Fitting an antibody to a ribonuclease P protein

How do you bind a surface that mixes long, positively charged side chains with exposed hydrophobic ones? The charges need partners to make up for the water they lose, while the nonpolar patches need close-fitting cover. That is the problem posed by this site on the ribonuclease P protein component from Ignavibacteria.

Here is the target: MKQFGLSTVEKLKRRNEIKKVISFGTTIFSADKKIKAIYFVEENQEKTAVKITPAVFKKLGCAVWRNRIKRLIRESYRLNKHELILKSTRKKKDLKIIFSPQNINEKTNKHVKLDEILPGMLDVINKIKEKI

And here is the starting antibody Fv: VH: QVQLQQSDAELVKPGASVKISCKASGYNITSHFLHWVKQKPEQGLEWIGYIYQEEGLIKYNEKFKGKATLTADKSSSTAYMQLNSLTSEDSAVYFCKMNGPAYWGQGTTLTVSS VL: DIVMTQSQKFMSTSLGNRVSVTCKASQNVDELLAWFQQKPGQSPKTLIYSANQLQSGVPDRFTGSGSGTDFTLTINNVQSEDLAEYFCQQVFSDTTTFGGGTKLEIK

The two are predicted to dock like this:
């Protein structure tokens, strides 16, 4: 499945679901201050999915740069998602998560690499896991 | 751990301006959607607008355009609402509220009296 | 703007009863609705978010139901501390709006 980084059920893409996360979700920051996450938790006996999306502001860089940040966020999530998904299933909790870069832009971080994103992503994923 | 603390009650004359503050403890208020809401005695709640300063987003209810000006300061983690050209119709309790669960300020009572 | 209508401005009940507060939206708001409790002299307190999700620290005798245009807040086993005004709010639109409120009196 090389052409799909996340399965369809793991993608947060509906506008109104994104609005729900923004309106009602809890905001957290990584210790290194490079990643912000907004997460929304529902009790759900019949559906235990974790859906995520990256969000990168236009002012942070050009489209190519922003798409690279989104790819790095998705890759970081894929590498570290399994324990979160297992706990979500065990606790019968649906999760919807928006990840955003913080204190990162094209002018200061022109050639962002995975090792600049991954520690912050792991930290916020673990913080969410501890809260559910 | 998040608390929103608003400035004290104000008694002002018609025609004046007032600036009400809302300060977050525990994190920076400029990294969130912050709403302002008006409540007159024995009346419902009216949404004034929001500010999300980190993103450069400000939106006003059309009814309050020209009446209210929303700003925020990152260094003090404080949001402000300025109300101009005050009349008795502006006498109300004003709340700040953040997106997310259960983050309302305690309210600031504004009394406009001649 | 999306108009949120709470048709009952006042309701009266007795301790231990079940009461339902209704809220109707002028157009579809999906489940993007919250319920608040406001006691006299206090700021609003969130009870229910996303139509049916109970806010942490709120007693489970409060429940929310509905989606789209018709929403209900149900209070089971009404207690004396439930004397308050109850408001709905839609967050479907960027121009968020509130219902007019329902004051609950307890005999």
């Amino acid at each position: 499945m090389k052409q799909f980084g996340l399965s369809t059920v793991e993608k947060l893409k509906r506008r109104n679901e994104i609005k729900k996360v923004i309106s009602f979700g809890t905001t957290i920051f990584s210790a290194d201050k490079k990643i912000k996450a907004i997460y929304f938790v529902e009790e759900n006996q019949e559906k235990t999915a974790v859906k995520i999306t990256p969000a990168v502001f236009k002012k942070l860089g050009c489209a190519v740069w922003r798409n690279r940040i989104k790819r790095l966020i998705r890759e970081s999530y894929r590498l570290n998602k399994h324990e979160l998904i297992l706990k979500s299933t065990r606790k019968k909790k649906d999760l919807k998560i928006i990840f955003s870069p913080q204190n990162i832009n094209e002018k200061t971080n022109k050639h962002v690499k995975l090792d600049e994103i991954l520690p912050g992503m792991l930290d916020v994923i673990n913080k969410i896991k501890e809260k559910i | 751990q998040v608390q929103l603390q608003q400035s004290d009650a104000e008694l002002v004359k018609p025609g004046a301006s007032v600036k009400i503050s809302c300060k977050a403890s525990g994190y920076n208020i400029t990294s969130h959607f912050l709403h302002w809401v008006k409540q007159k005695p024995e009346q419902g709640l009216e949404w004034i607008g929001y500010i999300y300063q980190e993103e450069g987003l400000i939106k006003y209810n059309e009814k309050f355009k020209g009446k209210a000006t929303l700003t925020a300061d990152k260094s003090s983690s404080t949001a402000y609402m300025q109300l101009n050209s005050l009349t008795s119709e502006d006498s109300a309790v004003y709340f700040c509220k953040m997106n997310g669960p259960a983050y309302w300020g305690q309210g600031t009572t504004l009394t406009v009296s001649s | 703007d999306i108009v949120m209508t709470q048709s009952q401005k006042f309701m009266s009940t007795s301790l231990g009863n079940r009461v339902s507060v209704t809220c109707k939206a002028s157009q579809n708001v999906d489940e993007l609705l919250a319920w608040f409790q406001q006691k006299p002299g206090q700021s609003p307190k969130t009870l229910i978010y996303s139509a049916n999700q109970l806010q942490s620290g709120v007693p489970d005798r409060f429940t929310g139901s509905g989606s789209g245009t018709d929403f209900t807040l149900t209070i089971n086993n009404v207690q004396s501390e439930d004397l308050a005004e109850y408001f709905c709010q839609q967050v479907f639109s960027d121009t968020t709006t509130f219902g007019g409120g329902t004051k609950l009196e307890i005999k």

Numbering runs sequentially along each chain, without a standard antibody scheme. Every structure and outcome here is a computer prediction, not a laboratory measurement. We compare each variant with the working design, the best one so far.

1. We begin with light-chain Q53K in CDR-L2, where the glutamine rests against target E42. Predicted binding to the target is steady, so we keep the starting design. The lysine also lies against E42, but forms no salt bridge, which may be why the opposite charge adds little.

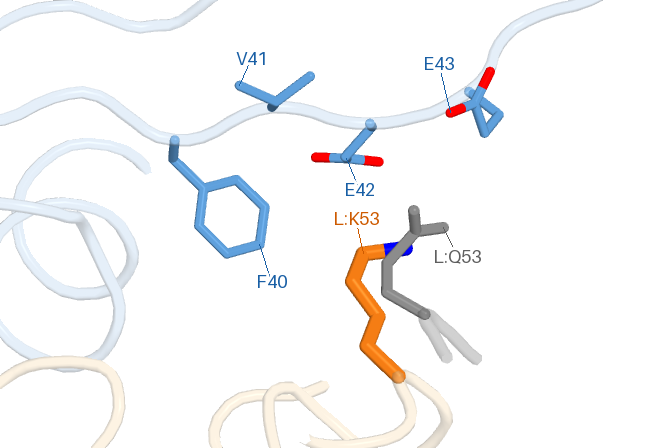
Light-chain Q53K near target F40 and E42, with the old side chain gray, the new one orange and target residues blue. Dashes in these pictures mark polar contacts in a single prediction; the text goes by what most predictions agree on, which may be fewer bonds.

2. Next is light-chain S93T in CDR-L3, where the serine only grazes target K19. The variant's predicted grip neither tightens nor loosens, and serine stays. Threonine is just as distant, so its extra methyl probably has nothing to cover.

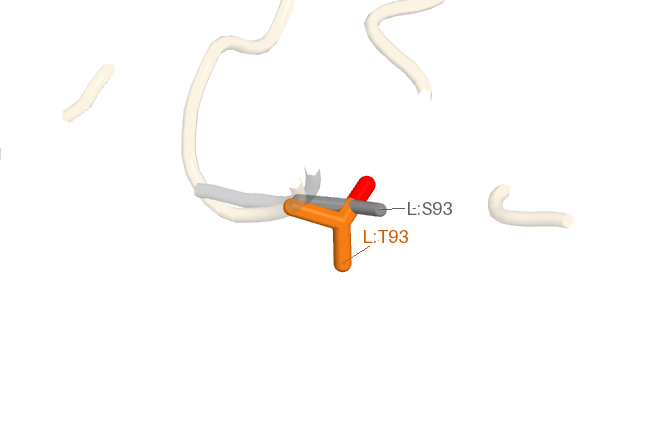
Light-chain S93T, with no target residue near enough to be drawn.

3. Light-chain Y49W changes a framework tyrosine that lies against target F24 and F40. The model's output is impaired binding, so tyrosine stays. Tryptophan reaches the same phenylalanines, but its larger ring system may fit less comfortably.

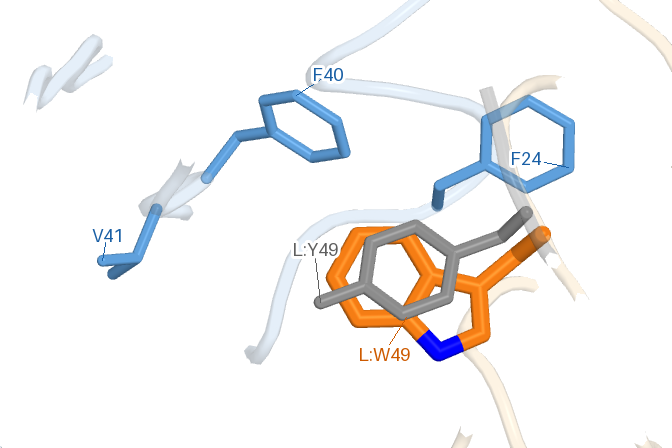
Light-chain Y49W beside target F24 and F40.

4. Now we combine heavy-chain Y52K with light-chain S93A. The CDR-H2 tyrosine hydrogen-bonds to target K36, and the serine skims target K19. Predicted binding is lower, and neither substitution is kept. The new lysine puts a positive charge near K36, alanine remains marginal, and light-chain L32 loses touch with K19. Repulsion in place of a hydrogen bond is the likely cause, though the substitutions are not tested separately.

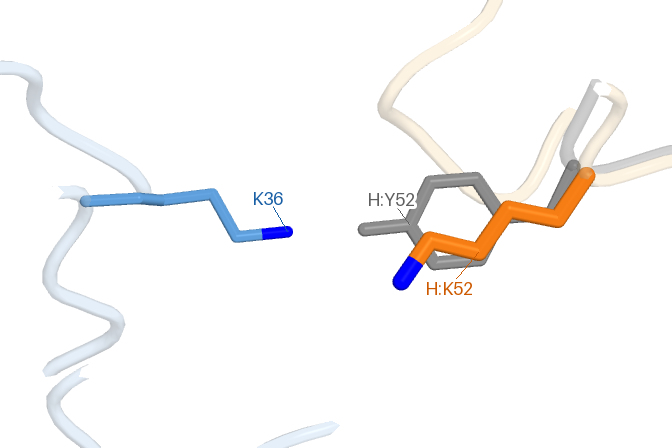
Heavy-chain Y52K beside target K36.

5. Light-chain F92R replaces a CDR-L3 phenylalanine that brushes target N16 and K19. The modelled grip is about the same, and we keep phenylalanine. Arginine hardly reaches them either, suggesting that this side chain contributes little.

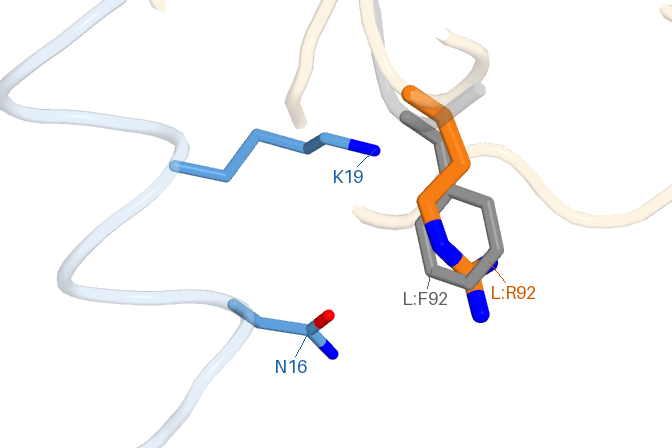
Light-chain F92R near target N16 and K19.

6. Light-chain A34P alters a CDR-L1 alanine that sits against target F24. The model reports unaltered binding, so alanine remains. Proline still meets F24. Light-chain F92 gains a backbone hydrogen bond to target K19 while light-chain S50 leaves target F40, changes that may cancel.

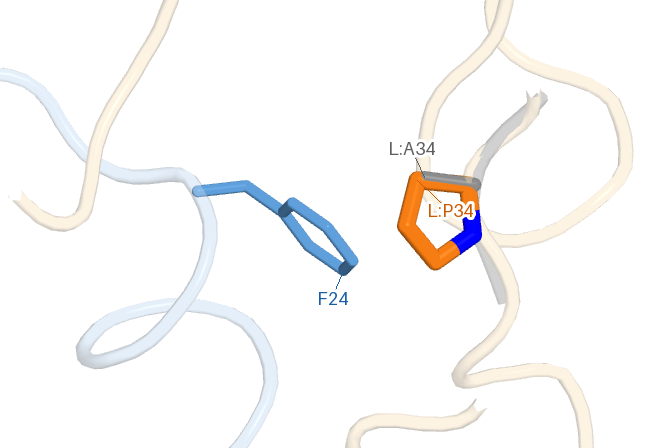
Light-chain A34P beside target F24.

7. We turn to heavy-chain G100P in CDR-H3, where glycine shares a backbone hydrogen bond with target S23. Predicted binding is higher, and this becomes the working design. Proline gives up that bond, but nestles against target I22 and G25 and hydrogen-bonds through its backbone to target T27. Elsewhere, light-chain D94 gains a salt bridge to target R15, while heavy-chain N99 slips off target S23 and light-chain Q53 off target E42. The ring plausibly helps by covering nonpolar surface and stiffening the loop.

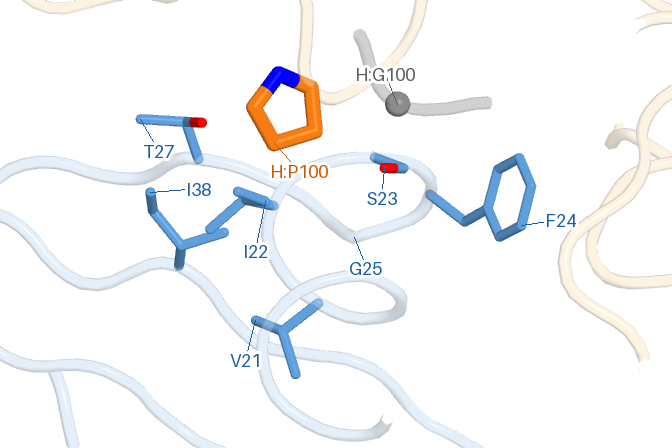
Heavy-chain G100P among target I22, S23, G25, T27 and I38.

8. Light-chain L32P and Y49P come together. The CDR-L1 leucine lies across target N16, K19 and K20, and the tyrosine covers target F24 and F40. The predicted grip loosens sharply, and we keep neither. The model cannot place this variant with confidence, so there are no new contacts to interpret. Either proline could remove useful packing or distort the backbone.

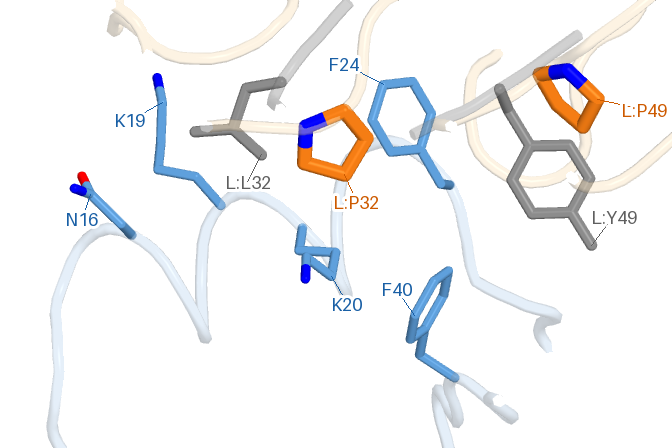
Light-chain L32P and Y49P laid onto the earlier design's pose, near target N16, K19, K20, F24 and F40.

9. Light-chain Y49F removes only the hydroxyl from the ring covering target F24 and F40. Modelled binding is essentially unaltered, and tyrosine stays. Phenylalanine keeps both contacts. Taken with the tryptophan result, this suggests that ring size matters more than the hydroxyl.

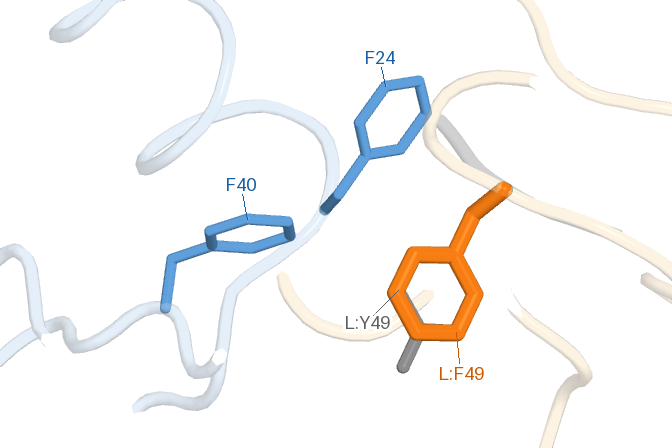
Light-chain Y49F beside target F24 and F40.

10. Heavy-chain E55G removes a CDR-H2 glutamate that leans on target F57. Predicted binding is higher, so we carry glycine forward. It scarcely reaches target F57 or K59. Heavy-chain E54 also leaves F57, while heavy-chain P100 now meets target I38. The contacts offer no clear explanation, but glycine may relax the loop or spare a carboxylate an awkward place beside a nonpolar ring.

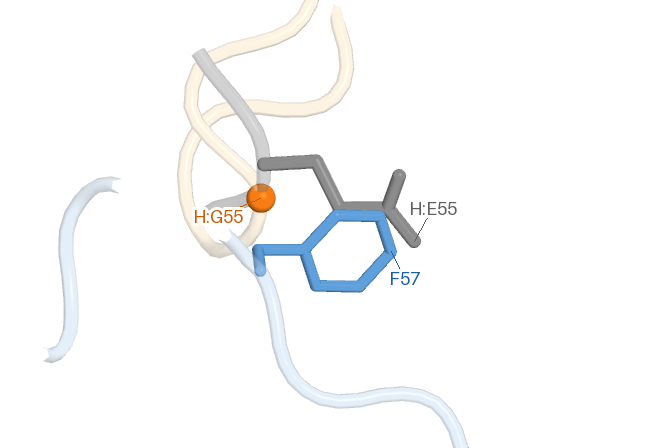
Heavy-chain E55G near target F57.

11. Heavy-chain F33Y adds a hydroxyl to a CDR-H1 ring resting on target I22. The expected grip neither tightens nor loosens, and phenylalanine remains. Tyrosine keeps that contact, while light-chain L32 loses target K19. The hydroxyl finds no partner on the target, so the ring probably does the work.

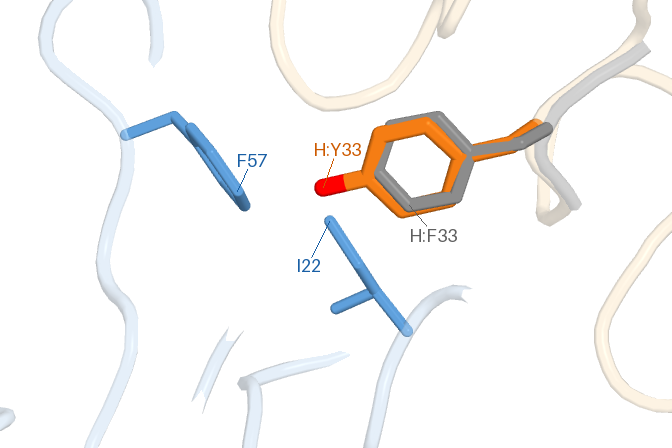
Heavy-chain F33Y near target I22 and F57.

12. Now we pair heavy-chain L57I with light-chain L32Y. The first leucine, in CDR-H2, grazes target F57, and the second spans target N16, K19 and K20. The model predicts severely impaired binding, and both leucines stay. Isoleucine now packs against F57. Tyrosine meets N16 and K20 and hydrogen-bonds to the N16 backbone, but no longer covers K19. New backbone bonds appear elsewhere, while light-chain D30 and F92 lose hydrogen bonds to target N16 and R15, respectively. The larger ring may disturb the fit along this helix, though we cannot separate its effect from the isoleucine's.

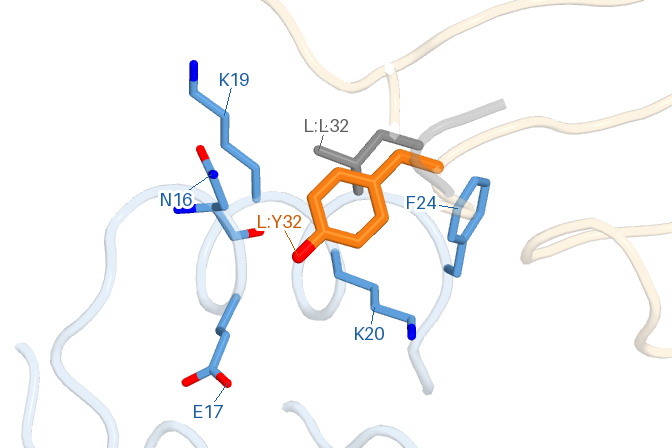
Light-chain L32Y near target N16, K19 and K20.

13. Heavy-chain H32F comes with light-chain E31D. The CDR-H1 histidine lies on target T27 and F29, while the CDR-L1 glutamate by now only brushes target K20 and F24. Predicted binding is higher, and both join the working design. Phenylalanine covers the same patch with a less polar ring. Aspartate forms a salt bridge with K20, although it also approaches the like charge of target E42. Heavy-chain K74 loses a hydrogen bond to target N103, and light-chain L32 leaves target K19. Nonpolar packing, charge pairing or both could account for the gain.

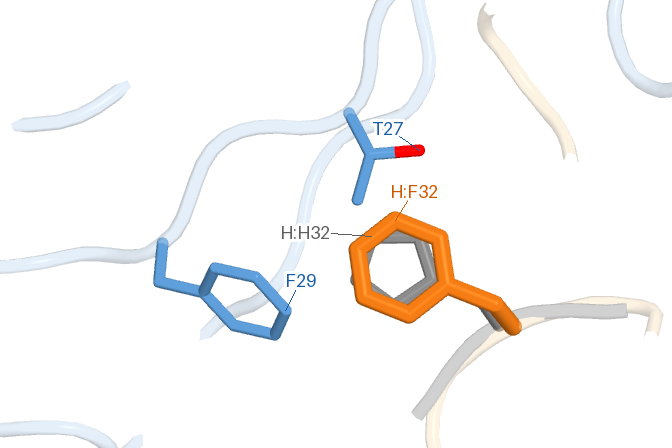
Heavy-chain H32F beside target T27 and F29.

14. Heavy-chain S31D changes a CDR-H1 serine that touches target F29 and hydrogen-bonds through its backbone to target K36. The predicted grip holds about level, so serine stays. Aspartate preserves both interactions and adds a hydrogen bond to target Q102. However, heavy-chain E54 loses its own bond to Q102 and its salt bridge to K36, so the acids may simply compete.

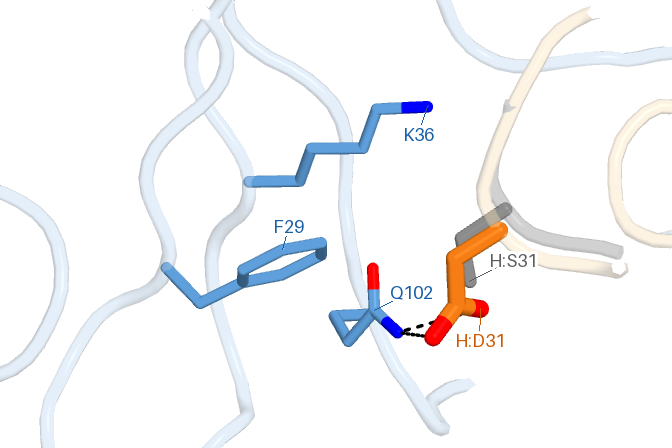
Heavy-chain S31D near target F29, K36 and Q102.

The best design overall carries heavy-chain H32F, E55G and G100P with light-chain E31D. Its interface is confidently modelled, and it is predicted to bind far better than the starting design.

Here is its sequence: VH: QVQLQQSDAELVKPGASVKISCKASGYNITSFFLHWVKQKPEQGLEWIGYIYQEGGLIKYNEKFKGKATLTADKSSSTAYMQLNSLTSEDSAVYFCKMNPPAYWGQGTTLTVSS VL: DIVMTQSQKFMSTSLGNRVSVTCKASQNVDDLLAWFQQKPGQSPKTLIYSANQLQSGVPDRFTGSGSGTDFTLTINNVQSEDLAEYFCQQVFSDTTTFGGGTKLEIK

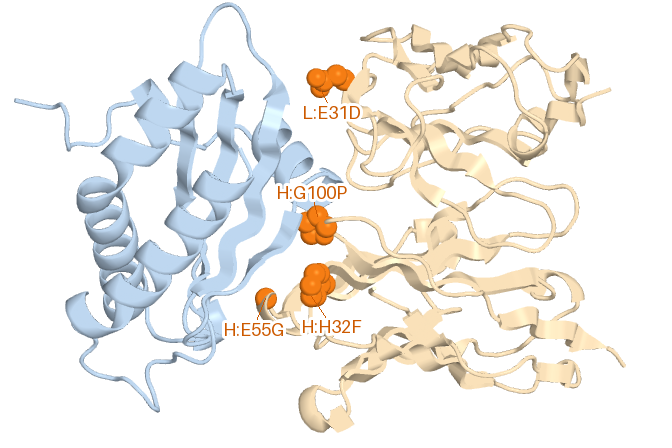
The final complex, with the target pale blue, the binder pale orange and side chains that differ from the start shown as orange spheres.

So what does this target want? The predictions favor well-sized rings over its nonpolar patches: tyrosine or phenylalanine at light-chain 49 for target F24 and F40, either ring at heavy-chain 33 for target I22, and possibly phenylalanine at heavy-chain 32 for target T27 and F29. They favor proline at heavy-chain 100, against target I22, G25 and I38, and glycine over glutamate at heavy-chain 55.

Around those patches, the preferred model pairs target lysines and arginine with acids: light-chain D31 with K20, light-chain D94 with R15 and K19, and heavy-chain E54 with K36, which also hydrogen-bonds to heavy-chain Y52.

The predictions discourage tryptophan at light-chain 49. With less certainty, because the substitutions come in pairs, they also argue against a positive charge facing target K36, proline at light-chain 49, and replacing light-chain L32 with proline or tyrosine.